# Design review: a nanobody against a Rhizobium DUF7674 protein

The target is a DUF7674 domain-containing protein from Rhizobium, or possibly one domain of it.

Target sequence: MSKDKTNQSSFEFDRSNMFEPLLEADPSFCGMWESFKRTYESDDDELPNYIALAELARHLVQNLETGNTNRFSAVFDVVERWHLTGDPYVKETATIGLLEDLQNTRLHRNTRPEDFLSWLQPETRIWWVKVQEFWTTGKLIR

Starting nanobody, numbered sequentially rather than by an antibody scheme: DVQLVESGGGLVQPGGSLRLSCAASESIAGILKLAWYRQGPGEQRELVAVILANGKTYYADSVKGRFTISRDNAKNMVYLLMSNLRPEDTAVYYCNRFPDPPWGQGTQVTVSS

Computed backbone of the complex, before any changes:
């Protein structure tokens, strides 16, 4: 299977468009996204989406803690698509950025990372486990 | 819980260089993202740089090309090498695991003409 060239030409998401479906899935994040764009002037190639994903992680944890989970199915559909059809940057940030931040217990007050498990689809769950292994072993995620 | 203590700040002339250090109380080998932040007078806290466990780095546009973040897992140290410093780089600098809020006292960098 020719992976490198077809992967580059067949990617649905890159760093410039990855948030578009996320904002449709959870419009309540739009204000934070617009604030992020103003703060970092980050509408071109040089924006590290890790910053925006940290804000998204805080947003999702806050919603988890207050029981506002009605958009989670749609949000994690998008995260699954990031892992399946994103370019290497999108796949990295979906895992190292978002999933790792959701597992950061310092972001949780009265919830646990495991409370997200029921919304994780198959590809996301594979990478979720790999992030857990990094927390315990230091083994790099590939 | 890991504690991170910043040091190496000081007074520097414009165009000068300075290396900030961040000493961790425990191993940083299992920390996937480490960051430097800064907060200037009357300003909001700004993320300056992030370094991943695999060595990849990301920088705010305002410091790109001038600042270098690095980590030494063997010494449990994070560094920020700052070159070609400008007055607008004047701030208290903090390190922490990303995206945790900084908790340390920070280290003051003052760039004065």
């Amino acid at each position: 299977m020719s992976k490198d060239k077809t992967n580059q030409s067949s990617f649905e998401f890159d760093r410039s468009n990855m948030f578009e479906p996320l904002l449709e899935a959870d419009p309540s994040f739009c204000g934070m996204w617009e604030s992020f764009k103003r703060t970092y002037e980050s509408d071109d190639d040089e924006l590290p989406n890790y910053i925006a994903l940290a804000e998204l992680a805080r947003h999702l944890v806050q919603n988890l803690e207050t029981g506002n989970t009605n958009r989670f199915s749609a949000v994690f559909d998008v995260v699954e698509r990031w892992h399946l059809t994103g370019d290497p940057y999108v796949k990295e940030t979906a895992t190292i950025g978002l999933l790792e931040d959701l597992q950061n217990t310092r972001l949780h007050r009265n919830t646990r990372p495991e409370d997200f498990l029921s919304w994780l689809q198959p590809e996301t769950r594979i990478w979720w486990v790999k992030v857990q292994e990094f927390w315990t072993t230091g083994k790099l995620i590939r | 819980d890991v504690q991170l203590v910043e040091s190496g700040g000081g007074l520097v002339q414009p165009g000068g260089s300075l290396r900030l250090s961040c000493a961790a109380s425990e191993s940083i080998a299992g920390i996937l993202k480490l960051a430097w932040y800064r907060q200037g007078p009357g300003e909001q806290r700004e993320l300056v740089a992030v370094i991943l466990a695999n060595g990849k780095t990301y920088y705010a546009d305002s410091v790109k090309g001038r600042f270098t973040i690095s980590r030494d897992n063997a010494k449990n140290m994070v560094y920020l090498l700052m070159s070609n410093l400008r007055p607008e780089d004047t701030a208290v600098y903090y390190c922490n695991r990303f995206p945790d809020p900084p908790w340390g006292q920070g280290t003051q960098v003052t760039v004065s003409s």

Every structure and outcome here is a computed prediction of the interface, not a laboratory measurement.

## CDR1 and the target's I96 and E100

The first candidate is L32R, in CDR1, where the binder's leucine rests against the target's I96, E100 and F134. It would seem that L32R leaves predicted affinity about where it was, so the starting design remains the template, the design on which further mutations are made. The arginine keeps I96 and forms a salt bridge with E100, but leaves F134, and the binder's K33 and A53 also lose some packing. The new charge pair may simply offset those losses.

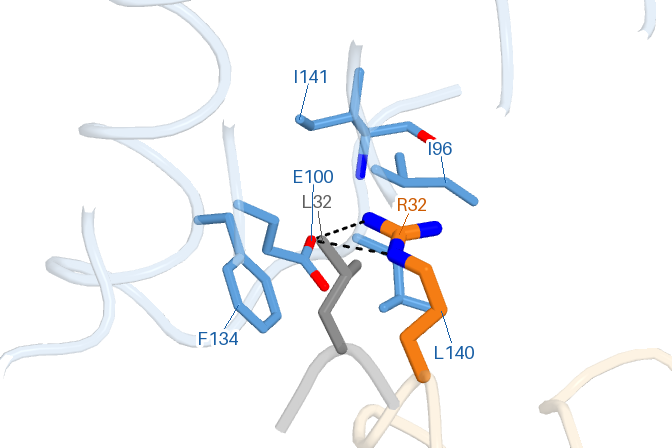
L32R near the target's I96, E100 and F134, with the old side chain in gray, the new one in orange and target residues in blue. Dashes in these pictures mark polar contacts in a single prediction; the discussion ignores those that don't recur across predictions.

## CDR3 and the neighboring CDR2 contacts

R97S changes a CDR3 arginine that hydrogen bonds to the target's N104 and lies against W135, close to the like charge of R106. This variant's predicted affinity drops sharply. The model no longer places the binder with confidence. Serine is probably too short to reach W135, and any relief of charge repulsion does not appear to compensate.

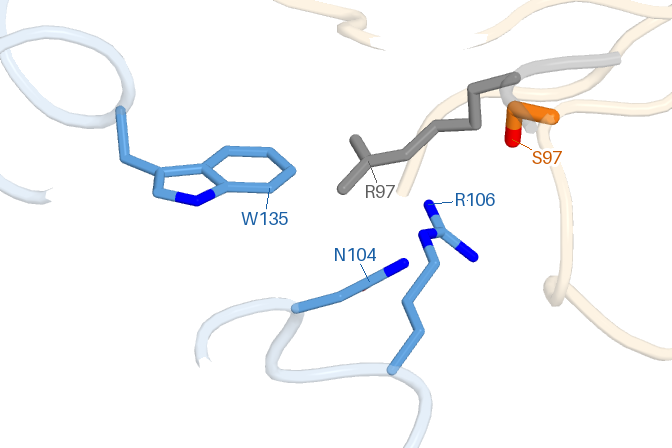
R97S near the target's N104, R106 and W135.

P99N+D100H alters adjacent CDR3 residues. The proline touches the target's A54 and D101 while its backbone hydrogen bonds to R58; the aspartate hydrogen bonds to N104 and forms a salt bridge with R106. Compared with the template, the pair is predicted to bind far worse. No reliable binding arrangement emerges. Losing the proline's rigidity, the negative charge or both could be responsible.

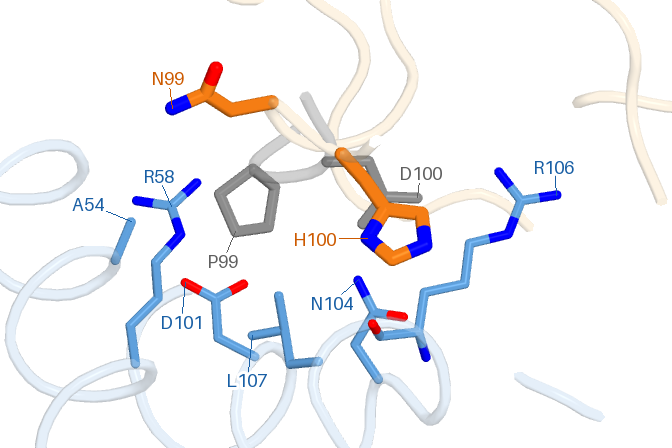
P99N+D100H laid onto the earlier design's pose, near the target's A54, R58, D101, N104 and R106.

In CDR2, L52F+K56G replaces a leucine that contacts the target's Y50 and a lysine that pairs with E92. Against the template, it likely loses on predicted binding. Phenylalanine still meets Y50, but glycine makes no lasting contact, and the binder's A53 and N54 slip off the target's F134 and L140. The missing salt bridge is a plausible cause, although the larger ring or a more flexible loop could contribute.

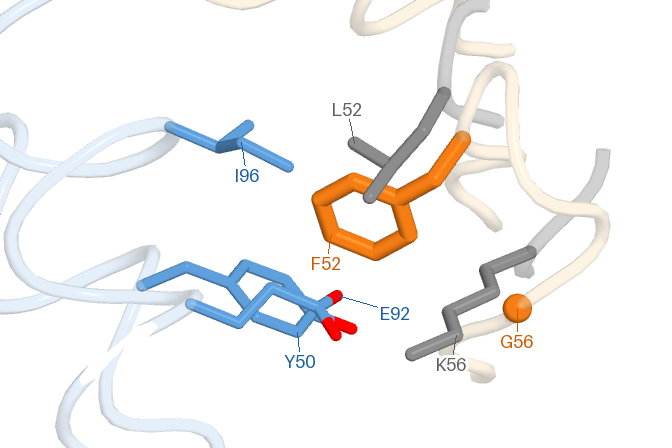
L52F+K56G near the target's Y50, E92 and I96.

P99H changes only the CDR3 proline that sits by the target's A54, R58 and D101. If this mutation is made, the binder is expected to bind much more weakly. Its position on the target becomes uncertain. With the binder's D100 intact, this shows that position 99 is sensitive in its own right, probably because proline fits compactly and holds the backbone ready for R58.

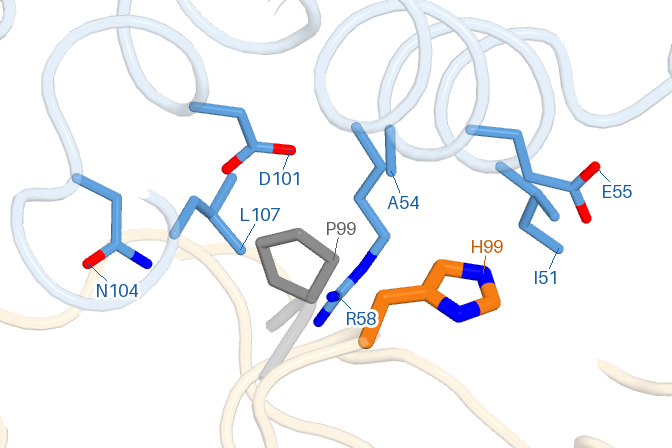
P99H near the target's A54, R58, D101 and L107.

F98Q puts a polar amide in place of the CDR3 phenylalanine that nestles against the target's helical residues Y50, I51 and A54. It would seem that F98Q leaves predicted affinity far lower. The model finds no convincing complex, presumably because glutamine covers this hydrophobic patch poorly.

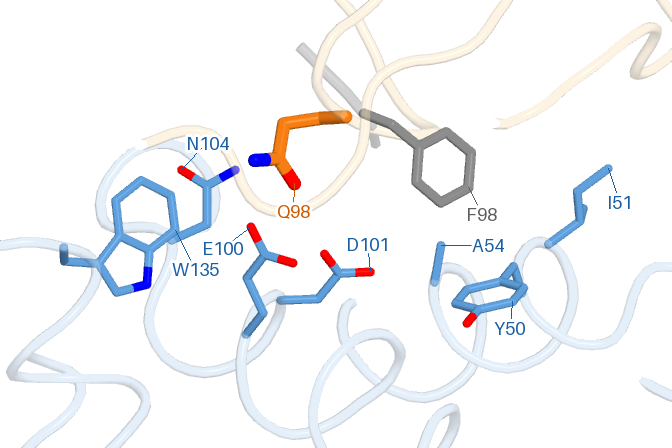
F98Q near the target's Y50, I51 and A54.

F98Y adds just a hydroxyl to the same ring on Y50, I51 and A54. The variant's computed affinity falls steeply. There is no dependable structure to inspect, but aromatic character alone appears insufficient. The hydroxyl may lack either room or a hydrogen-bonding partner.

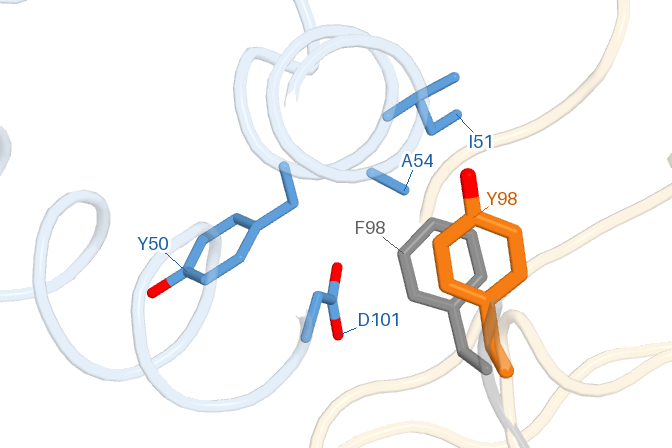
F98Y near the target's Y50, I51, A54 and D101.

L52I+F98W branches the CDR2 side chain beside the target's Y50 differently and enlarges the CDR3 ring on Y50, I51 and A54. The predicted comparison with the template comes out far worse. Docking is again uncertain. An oversized tryptophan would agree with the other results at position 98, but the isoleucine's share cannot be separated. The starting design is still the template.

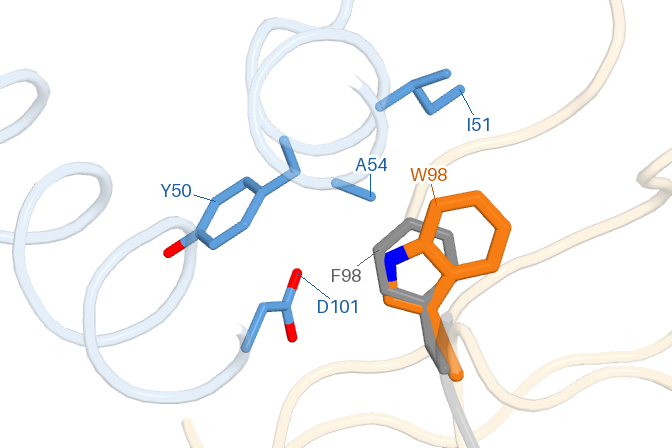
F98W near the target's Y50, I51, A54 and D101.

## CDR1 and the central hydrophobic patch

G30R adds a long side chain in CDR1, where glycine only grazes the target's F134, W135 and G138. Against the template, it likely wins on predicted binding. The arginine hydrogen bonds to the backbone of the target's T136 and lies along T136 and T137, at the end of a helix. It probably helps by reaching surface that glycine leaves unused, and exposed carbonyls at a helix end generally suit a positive donor. G30R becomes the template.

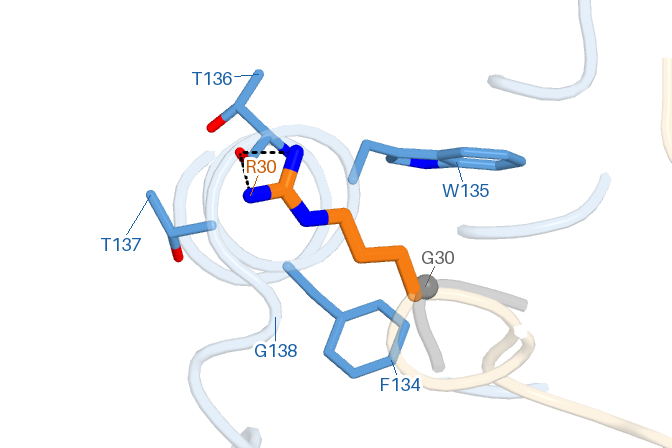
G30R near the target's F134, W135, T136, T137 and G138.

K33E+Y58F reverses a CDR1 charge and removes a CDR2 hydroxyl. The lysine touches the target's Y50 and I96, hydrogen bonds to the I96 backbone and forms salt bridges with E100 and D101. The tyrosine contacts the target's Y50 and Y89 and hydrogen bonds to E92. With both mutations made, the binder is predicted to bind far worse. The model cannot settle on a pose. Placing glutamate beside acidic residues is the likelier problem, though this candidate isolates neither change.

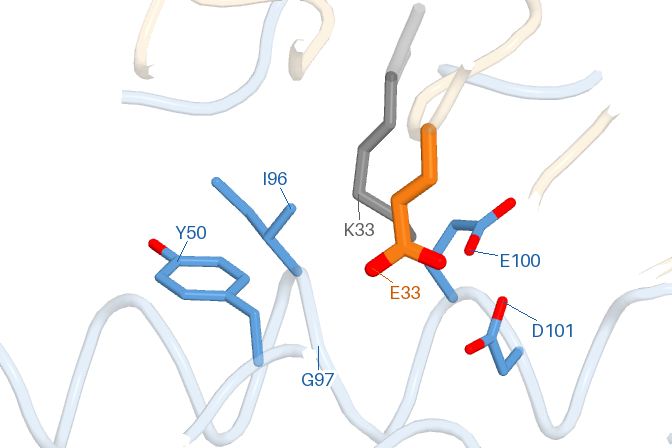
K33E near the target's Y50, I96, E100 and D101.

K33H replaces only that lysine, the partner of the target's I96 backbone, E100 and D101. It would seem that K33H leaves predicted affinity much lower. No trustworthy complex results. Histidine is shorter and mostly neutral, which suggests that this acidic site needs both reach and positive charge.

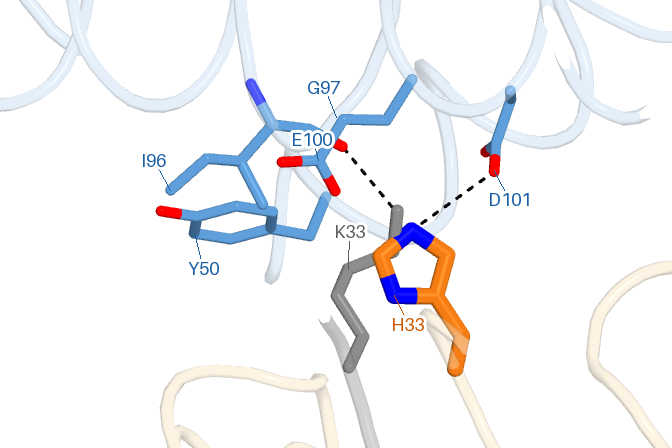
K33H near the target's I96, G97, E100 and D101.

F98R brings a positive charge to the CDR3 position where phenylalanine covers the target's Y50, I51 and A54. The variant's predicted affinity decreases greatly. The binder has no well-defined placement, despite acidic target residues nearby. As with the other replacements here, the likely explanation is a site closely matched to phenylalanine's shape and nonpolar surface. G30R remains the template.

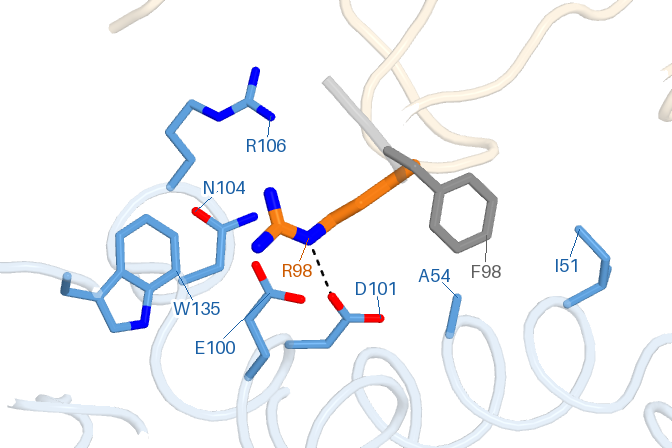
F98R near the target's I51, A54, E100 and D101.

## CDR3 and the target's R58 and R106

D100E+P101G lengthens the binder's aspartate, which engages the target's N104 and R106, and replaces the following proline, which has no consistent target contact. Set beside the template, this candidate is predicted to bind better. The glutamate forms its salt bridge with the target's R58 instead of R106, hydrogen bonds to N104 through backbone, and packs against R106 and L107. The glycine only brushes R106, but the binder's P99 now reaches L107 and its P102 reaches R106, while R30, K33 and A53 give up some packing.

Longer reach and a freer backbone may together let CDR3 settle more closely, though neither mutation can take the credit alone. Both join G30R in the template.

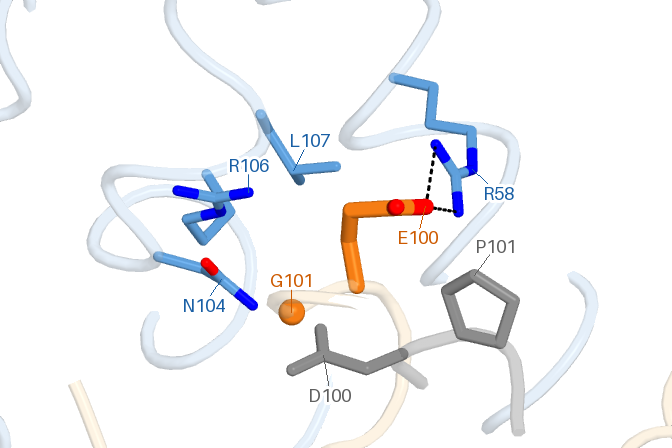
D100E+P101G near the target's R58, N104, R106 and L107.

## CDR2 at the target's Y50, and CDR1 at E100

Y58M changes the CDR2 tyrosine, which in the current template lies against the target's P48 and Y50 without its earlier hydrogen bond to E92. Against the template, Y58M likely wins on computed binding. Methionine touches the same residues, so the contacts do not explain the gain. A flexible nonpolar chain may just fit their rings more comfortably. Y58M is carried forward.

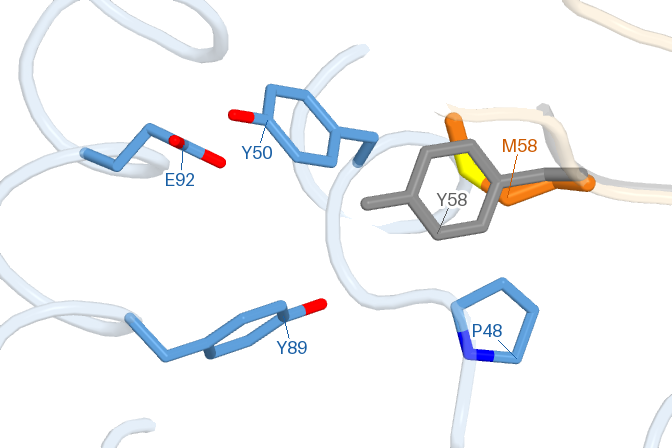
Y58M near the target's P48, Y50, Y89 and E92.

L52R introduces a charge in CDR2 where leucine leans on the target's Y50. If it is made, the binder is expected to bind far less well. The predicted complex loses its definition. Arginine may be too long and polar for this spot, a reading consistent with nonpolar phenylalanine having kept the Y50 contact earlier.

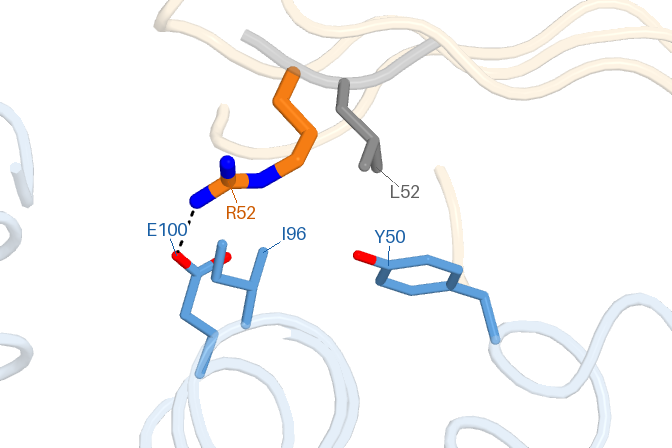
L52R near the target's Y50, I96 and E100.

L32S shrinks the CDR1 leucine that contacts the target's I96, E100 and F134. It would seem that L32S leaves predicted affinity essentially unchanged, and the template stands. Serine gives up I96 but hydrogen bonds to the target's E100 and stays against F134, while the binder's M58 gains contact with I51. As with arginine, a polar interaction seems able to substitute for some packing here.

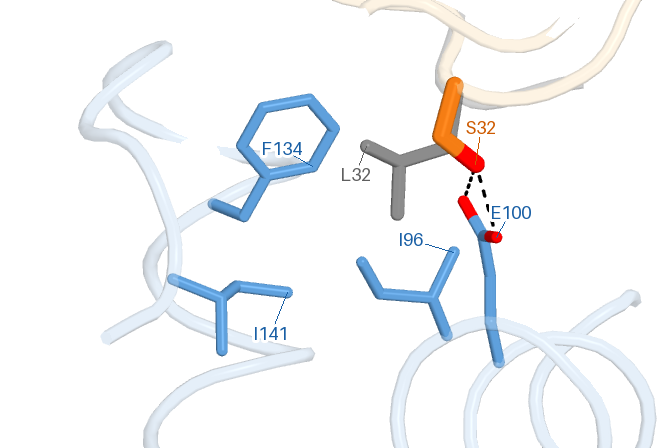
L32S near the target's I96, E100 and F134.

## What this target wants from a binder

The best design carries G30R+Y58M+D100E+P101G. It is predicted to bind far better than the starting nanobody, with a confidently modelled interface.

Final sequence: DVQLVESGGGLVQPGGSLRLSCAASESIARILKLAWYRQGPGEQRELVAVILANGKTMYADSVKGRFTISRDNAKNMVYLLMSNLRPEDTAVYYCNRFPEGPWGQGTQVTVSS

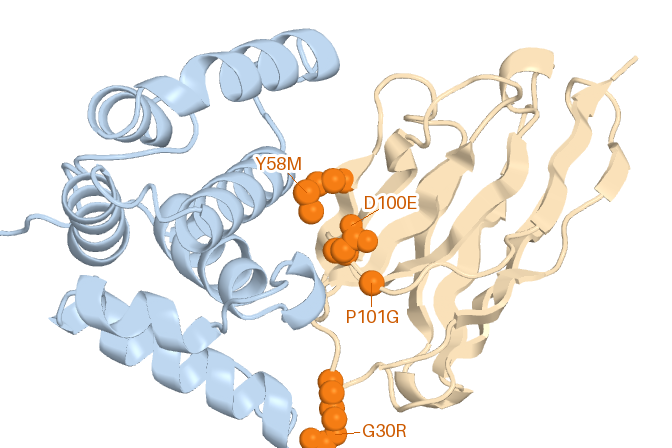
The whole final complex, with the target in pale blue, the binder in pale orange and side chains that differ from the start as orange spheres.

The predictions favor preserving a core of four binder residues: F98 on the target's I51 and A54, P99 beside A54 and R58, R97 against W135, and K33 at the acidic E100 and D101. Every candidate that alters one of these is predicted to bind far worse, even the modest F98Y. Leucine at binder position 52 is the best-supported partner for the target's Y50, and keeping K56 opposite E92 looks prudent, although it is never changed alone.

The predicted gains lie around that core. They favor a long hydrogen-bond donor such as arginine at binder position 30 for the target's T136, and a flexible nonpolar methionine at 58 for P48 and Y50. They also favor glutamate at 100 together with glycine at 101, facing the target's R58, R106 and L107. Binder position 32 is tolerant, with leucine, arginine and serine faring about equally.

The changes to avoid, on these predictions, are polar or larger side chains at binder position 98, loss of the positive charge at 33, a short side chain at 97, replacement of P99, and arginine at 52.